# Side-chain replacements in a minibinder for a Brassica Bet v I/Major latex protein

The target is a Bet v I/Major latex protein domain-containing protein from Brassica: MGLSGVLHVEVEVKSPAEKFWVALGDGSPLVKVSAERIETVDLENKSMTYSIIGGEMLEYYKTFKGTITVTPKGGGSILKWSAEFEKTGHEIEDPHVIKDFAVKNFKEIDEYLLKQSSV

The starting design is a 91-residue minibinder: MRLSLIKIIKIVALRAFDYLLFGGSPYYEDDDNYSEVEIDLSEFDDDDDAYLSVRYDKKDDMISLYLYTDKGNKRIFEMSKEIFLKLAKAL

A model of the two together, with the target as the first chain:
């Protein structure tokens, strides 16, 4: 088992991609202190990459780079999240907890956006 | 609280314009190495006082956004000026 790995997930949401894109990064953090560097942004394809540059996650992962892409599908969207990471040691698990948190966060954002538009 | 990254960038762009028009802020600092300003976000946070420290590092051309709430959360976003402006235009 190498120290490097990749995780992917796709989440279908009901909100339009343009609304969801503006709402990215909303919600409570997984940890109290987090620091992220936004590495690239592609406005046309509604995609951004980021790396974790500070906080508790660096105790587990030497590097952690995420990519979020918001793609229209019908009246809603598909959210694609992926992470490329390197563990601090082979005893460290793949970051499924962070993946599950991202999925939860996307669904919470979608619920908020849907309540907003129902008015 | 609904303070997404892009909404924070919009607030920074709007408040920076206000500071320039009204002769600056007592929380504005500017020198050869960096510029920094604090912005009160309490009107945009539904349940808590919040403030934002915005720092521009002139040597690295990097913008740092330090978001603090009274619940003790600290979120830091770092990006190039180019990326900041790109995201600000998306608003």
């Amino acid at each position: 088992m190498g120290l490097s790995g990749v995780l992917h997930v796709e989440v279908e949401v009901k909100s339009p991609a343009e609304k969801f894109w503006v709402a990215l990064g909303d919600g409570s953090p997984l940890v109290k202190v987090s620091a992220e560097r936004i590495e690239t942004v592609d406005l046309e394809n509604k995609s951004m990459t980021y790396s974790i540059i500070g906080g508790e996650m660096l105790e587990y992962y030497k590097t952690f780079k995420g990519t979020i892409t918001v793609t229209p599908k019908g009246g809603g969207s598909i959210l694609k999240w992926s992470a490329e990471f390197e563990k601090t040691g082979h005893e460290i698990e793949d970051p499924h907890v962070i993946k599950d948190f991202a999925v939860k966060n996307f669904k919470e954002i979608d619920e908020y956006l849907l309540k907003q538009s129902s008015v | 609280m609904r303070l997404s990254l892009i909404k924070i960038i919009k607030i920074v762009a709007l408040r920076a314009f206000d500071y320039l028009l009204f002769g600056g802020s007592p929380y504005y600092e500017d020198d050869d190495n960096y510029s920094e300003v604090e912005i009160d976000l309490s009107e945009f946070d539904d349940d808590d006082d919040a403030y934002l420290s915005v720092r521009y590092d002139k040597k690295d051309d990097m913008i740092s956004l330090y978001l603090y709430t009274d619940k003790g959360n600290k979120r830091i976003f770092e990006m190039s000026k180019e990326i900041f402006l790109k995201l600000a235009k998306a608003l």

The site spans target residues Trp21 to Leu43, with Ile53 and Tyr112 nearby. The binder's fourth strand pairs with the target backbone from Lys32 to Ile38. Its N-terminus and first helix lie against Trp21 to Asp26, and its second helix meets Ile38 to Leu43.

All structures and binding outcomes here come from computation, not experiment. Each variant is compared with the parent sequence, the best design so far, and only improvements are carried forward.

## K7D, K74R and R75L

Binder Lys7 grazes target Val22, Lys74 pairs with the target's Lys32 and Ser34 backbone, and Arg75 hydrogen-bonds to target Gly25. Predicted binding after these replacements is about the same. The pose shifts: Leu75 reaches target Ala35, while Arg74 bonds only to Lys32 and Asp7 makes no lasting contact. Gains may offset losses.

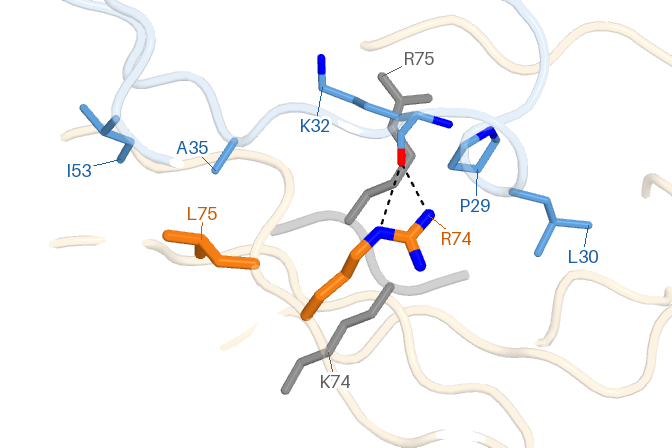
K74R and R75L near target Pro29, Lys32 and Ala35, with the old binder overlaid on the new pose, old side chains gray, new ones orange and target residues blue. In every panel, a dashed line is a polar contact in that particular model; only those that persist from model to model count as bonds in the text.

## L5Y, I83Y and A90F

Binder Leu5 bonds to target Leu24 through the backbone and touches Ile38. Binder Ile83 meets target Ile38 and Glu39, and Ala90 meets target Leu43. Judged against the parent sequence, the modelled hold is far looser. No reliable pose emerges, possibly because three aromatic rings overcrowd the interface.

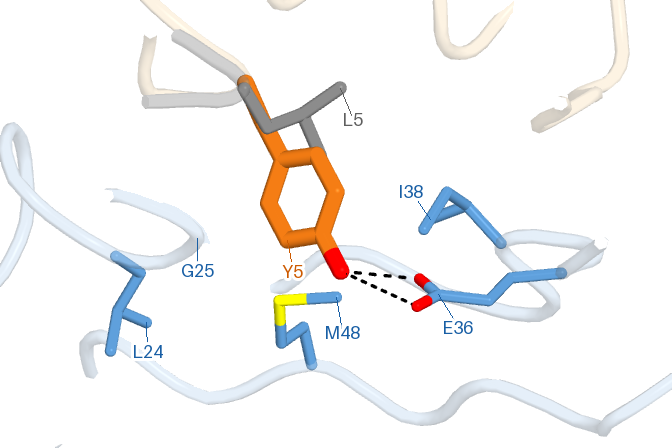
L5Y with target Leu24, Ile38 and Met48.

## L3Y and L5E

Binder Leu3 skims target Gly25 and Asp26, while Leu5 contacts target Leu24 and Ile38. This variant is predicted to be a much weaker binder. Tyr3 finds target Ala23, but Glu5 has no stable partner and binder Lys74 loses its strand pairing. A carboxylate probably suits the nonpolar surroundings of position 5 poorly.

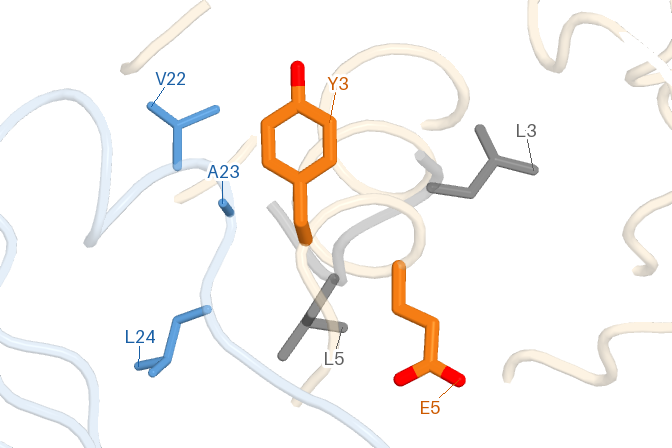
L3Y and L5E near target Val22, Ala23 and Leu24, with the old binder overlaid on the new pose.

## R2Y, S4Q and N73V

Binder Arg2 rests on target Tyr112, Ser4 hydrogen-bonds to the target's Val22 backbone, and Asn73 touches target Pro29. Computed binding after the replacements is weaker. Tyr2 gains target Ala23, Asp26, Gly27 and Ile109, but all three original contacts disappear. Serine's short hydroxyl may reach the backbone more readily than glutamine's longer arm.

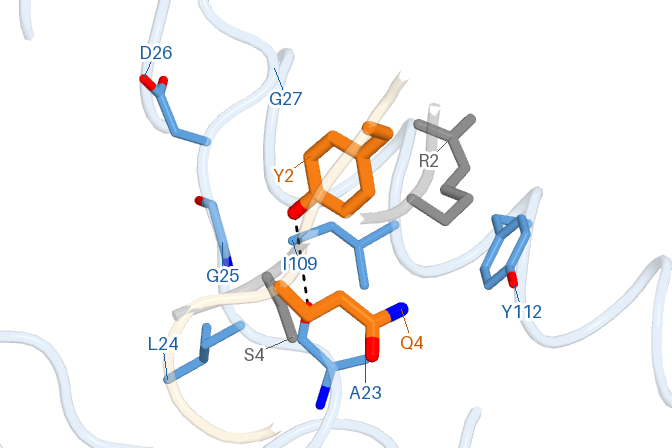
R2Y and S4Q with target Ala23, Asp26, Ile109 and Tyr112.

## R2K, I76W and K86L

Binder Arg2 contacts target Tyr112, Ile76 pairs with the target strand beside Ala35, and Lys86 hydrogen-bonds to the target's Val41 backbone. The predicted hold is looser than that of the parent sequence. Trp76 keeps the existing contacts, Lys2 moves to target Asp26, and Leu86 retains only target Leu43. Losing the Tyr112 contact or the lysine's hydrogen bond could explain the decline.

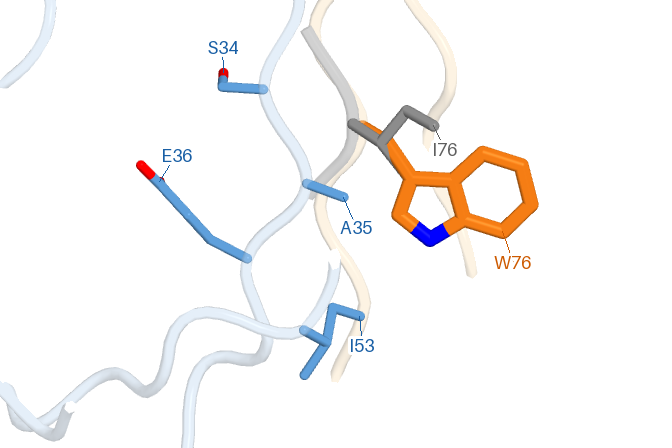
I76W with target Ser34, Ala35, Glu36 and Ile53.

## R2H, M62F and F77M

Binder Arg2 lies on target Tyr112, while Met62 and Phe77 brush target Arg37 and Glu36, respectively. Versus the parent sequence, the model makes this variant the weaker binder. Met77 gains target Ile38, but His2 and Phe62 contribute little, and binder Leu5 and Ile6 lose packing. Arginine's long reach may help anchor this end, although it is never replaced alone.

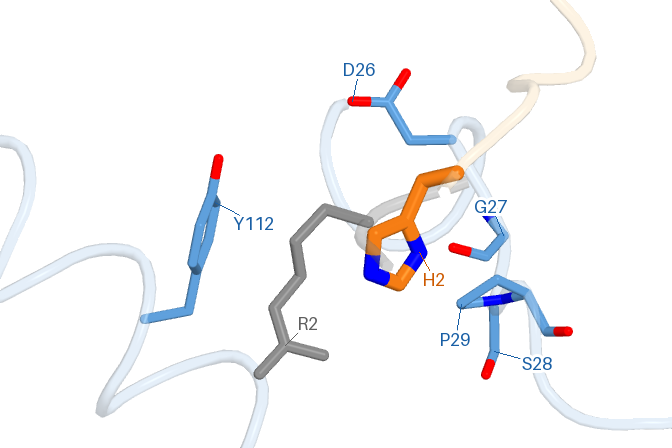
R2H with target Asp26, Gly27 and Tyr112.

## L5I, K74R and A90I

Binder Leu5 touches target Ile38, Lys74 pairs with target Lys32 and Ser34, and Ala90 meets target Leu43. Binding afterwards is expected to be essentially unchanged. Ile5 keeps its backbone bond to target Leu24 but loses Ile38, Arg74 preserves the pairing, and Ile90 adds target Trp21 and Val22. These substitutions retain each position's chemical character, which may explain the tolerance.

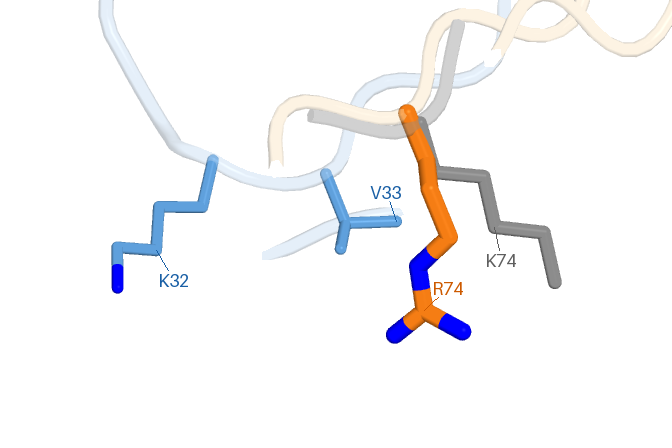
K74R with target Lys32 and Val33.

## N33L and F77Y

Binder Asn33 has no regular target contact, and Phe77 just reaches target Glu36. The modelled hold is firmer, and this variant becomes the parent sequence. Leu33 stays clear of the target, while Tyr77 lightly touches target Gly25, Glu36 and Ile38. Its hydroxyl might suit this partly polar patch, but the contacts do not explain the gain.

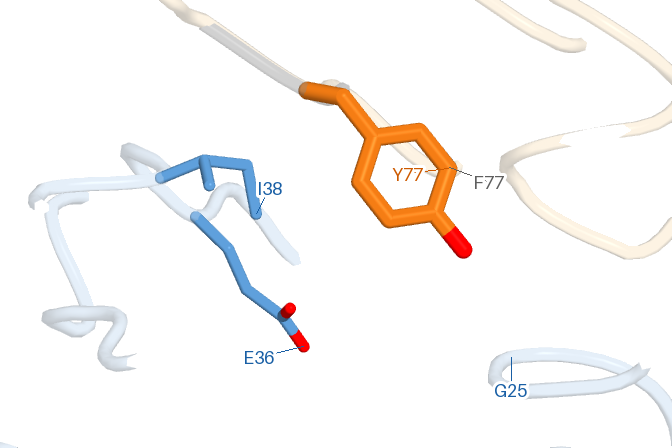
F77Y with target Gly25, Glu36 and Ile38.

## E78M and M79A

Binder Glu78 pairs with the target's Glu36 and Ile38 backbone and forms a salt bridge with Arg37. Binder Met79 sits against target Ile38. This variant probably binds less well than the parent sequence, according to the prediction. Met78 keeps the pairing but has no charge for the bridge, and Ala79 hardly reaches Ile38. Either loss could be responsible.

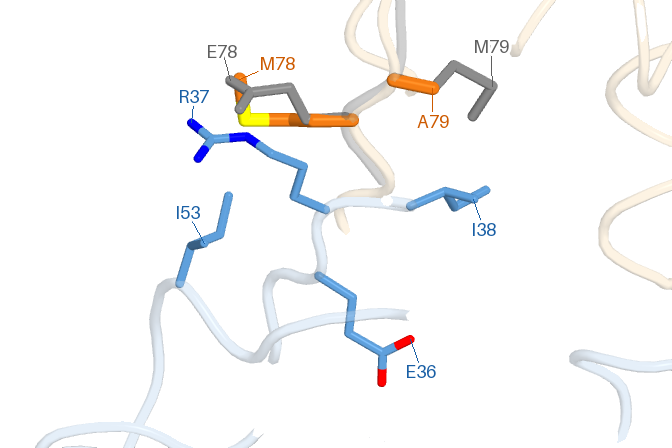
E78M and M79A with target Glu36, Arg37, Ile38 and Ile53.

## M62L and L91M

Binder Met62 grazes target Arg37, and the terminal Leu91 touches target Val22. Predicted binding after both replacements is about the same. Neither new residue holds a contact, while binder Lys86 and Ala90 gain packing on target Val41 and Leu43. The lost contacts may be peripheral or compensated.

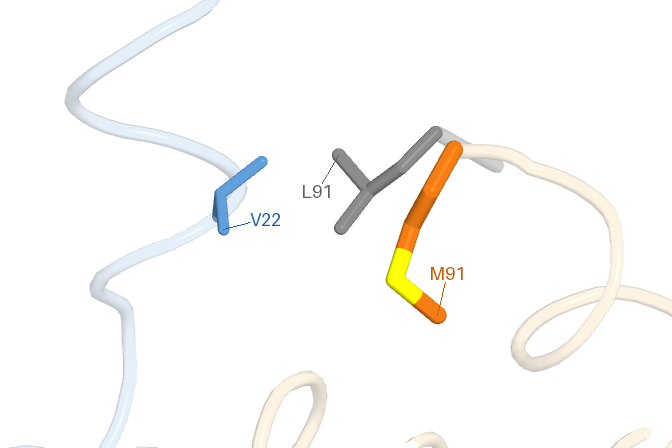
L91M with target Val22.

## I6M, R75L and A90S

Binder Ile6 covers target Trp21 and Val22, Arg75 bonds to the target's Gly25 backbone, and Ala90 skims target Leu43. The computed hold is firmer, so all three replacements enter the parent sequence.

Met6 keeps both partners, Ser90 settles against Leu43, and Leu75 packs against target Ala35 and Ile53. Binder Leu3 and Leu67 gain target Pro29, Leu3 also bonds to target Gly27, and binder Lys74 gives up its strand pairing. The added nonpolar packing plausibly helps, but R75L also appeared in a variant with no predicted gain, so it cannot take sole credit.

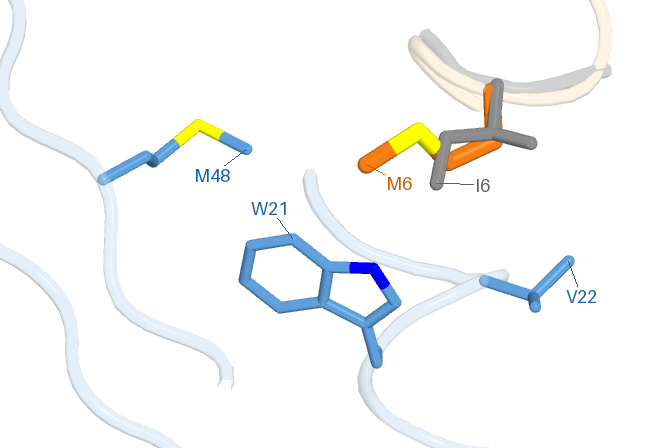
I6M with target Trp21, Val22 and Met48.

## L3N and L87V

Binder Leu3 now holds target Gly27 and Pro29, and Leu87 contacts target Val41. Versus the parent sequence, this variant is expected to bind more weakly. Val87 keeps its partner, but Asn3 only brushes target Leu30, the pose shifts, and binder Arg2 loses target Asp26 and Tyr112. Leucine against the proline ring may help position the whole N-terminus.

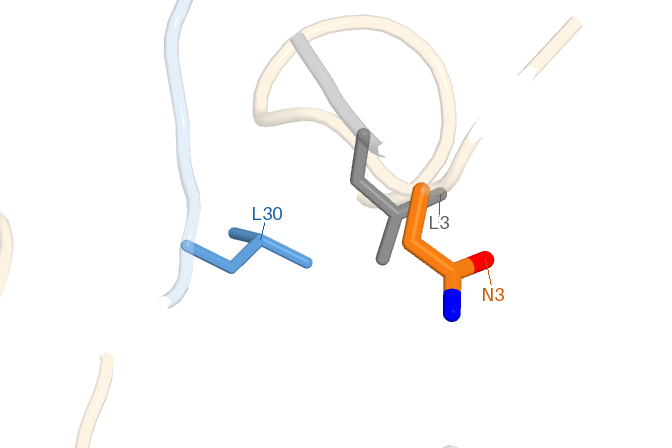
L3N near target Leu30, with the old binder overlaid on the new pose.

## L3K and I76F

Binder Leu3 engages target Gly27 and Pro29, while Ile76 touches target Lys32 and pairs with Glu36. Modelled binding after these replacements is weaker. Phe76 gains target Ser34, Ala35 and Ile53, but Lys3 abandons its site and binder Leu67 also loses Pro29. The extra strand contacts apparently cannot make up for this.

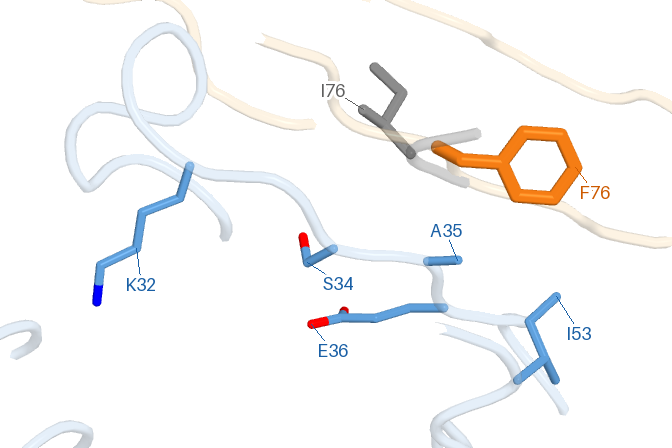
I76F with target Lys32, Ser34, Ala35, Glu36 and Ile53.

## K74E and E78L

Binder Lys74 now hydrogen-bonds to the backbone of target Pro29, Leu30 and Lys32, and Glu78 bridges to target Arg37. The predicted hold is looser than that of the parent sequence. Glu74 loses all three bonds, as fits a side chain that cannot donate to carbonyls. Leu78 keeps the strand pairing without the salt bridge. Both charge changes may hurt.

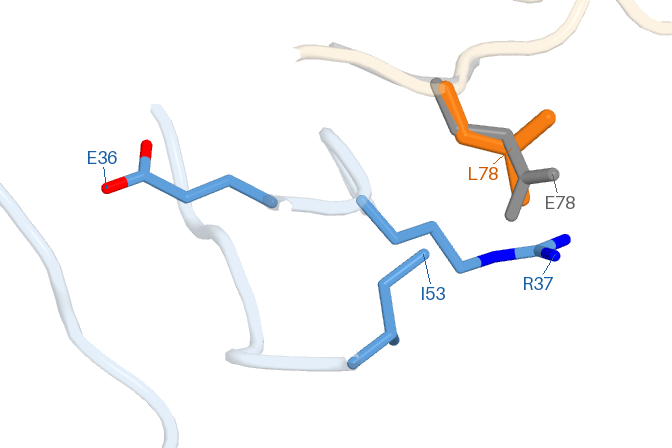
E78L with target Glu36, Arg37 and Ile53.

## E43G, K74R and K86E

Binder Glu43 makes no consistent contact, Lys74 bonds to target Pro29, Leu30 and Lys32, and Lys86 bonds to target Val41. This variant is predicted to be the weaker binder. Arg74 preserves its bonds and Gly43 stays off the target, whereas Glu86 loses Val41. Since K74R was tolerated earlier, the lost donor at 86 is a likelier cause, though glycine could also loosen the binder's loop.

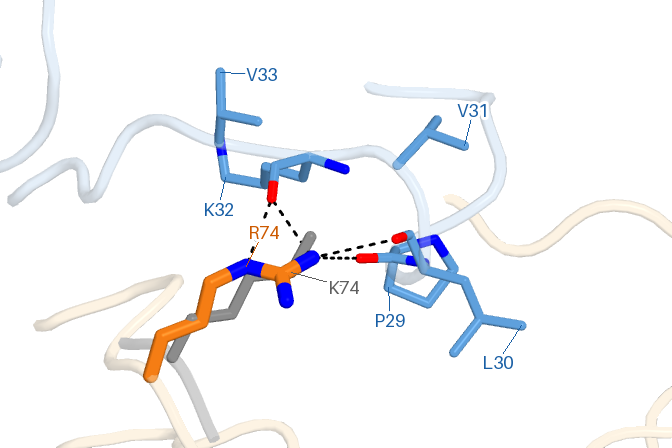
K74R with target residues Pro29 to Val33.

## L3A, E78P and S90F

Binder Leu3 contacts target Pro29, Glu78 pairs with the target strand and bridges to Arg37, and Ser90 touches target Leu43. Computed binding afterwards is far weaker, with no dependable pose. Proline lacks the backbone NH used in strand pairing, alanine offers less packing surface, and phenylalanine may crowd position 90. Their effects cannot be separated.

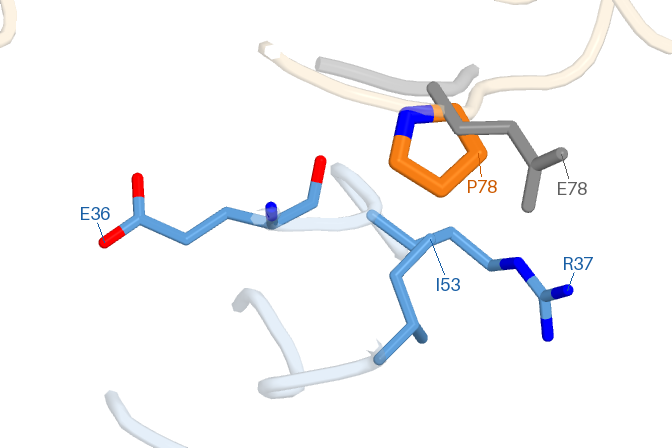
E78P near target Glu36, Arg37 and Ile53, with the variant overlaid on the earlier design's pose.

## The resulting design and what the target favors

The best design carries I6M, N33L, R75L, F77Y and A90S, and is predicted to bind better than the start, with a confidently modelled interface: MRLSLMKIIKIVALRAFDYLLFGGSPYYEDDDLYSEVEIDLSEFDDDDDAYLSVRYDKKDDMISLYLYTDKGNKLIYEMSKEIFLKLAKSL

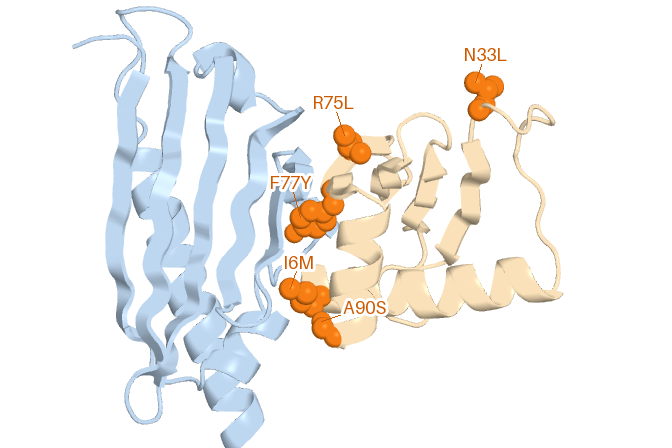
The final complex, with the target pale blue, the binder pale orange and side chains that differ from the start as orange spheres.

Because replacements always come in groups, preferences at single positions remain inferences. The predictions favor a binder strand paired with target Glu36 and Ile38 through positions 76 and 78, with glutamate at 78 facing target Arg37. Lysine or arginine at binder 74 and lysine at 86 supply hydrogen bonds to the target backbone. Binder Arg2 reaches target Asp26 and Tyr112, and Ser4 bonds to target Val22.

Nonpolar side chains appear to carry much of the rest: binder Leu3 on target Pro29, Leu5, Met79 and Ile83 around target Ile38, Met6 on target Trp21 and Val22, Leu75 on target Ala35 and Ile53, and Leu87 on target Val41. Binder Tyr77 lies over target Lys32, Glu36 and Ile38, and position 90 accepts alanine, serine or isoleucine beside target Leu43.

The predictions disfavor variants that replace Arg2, Leu3 or Glu78, remove the positive charge at 74 or 86, or put aromatic rings at 76. The largest predicted losses come in variants with tyrosine or glutamate at 5, proline at 78 or phenylalanine at 90.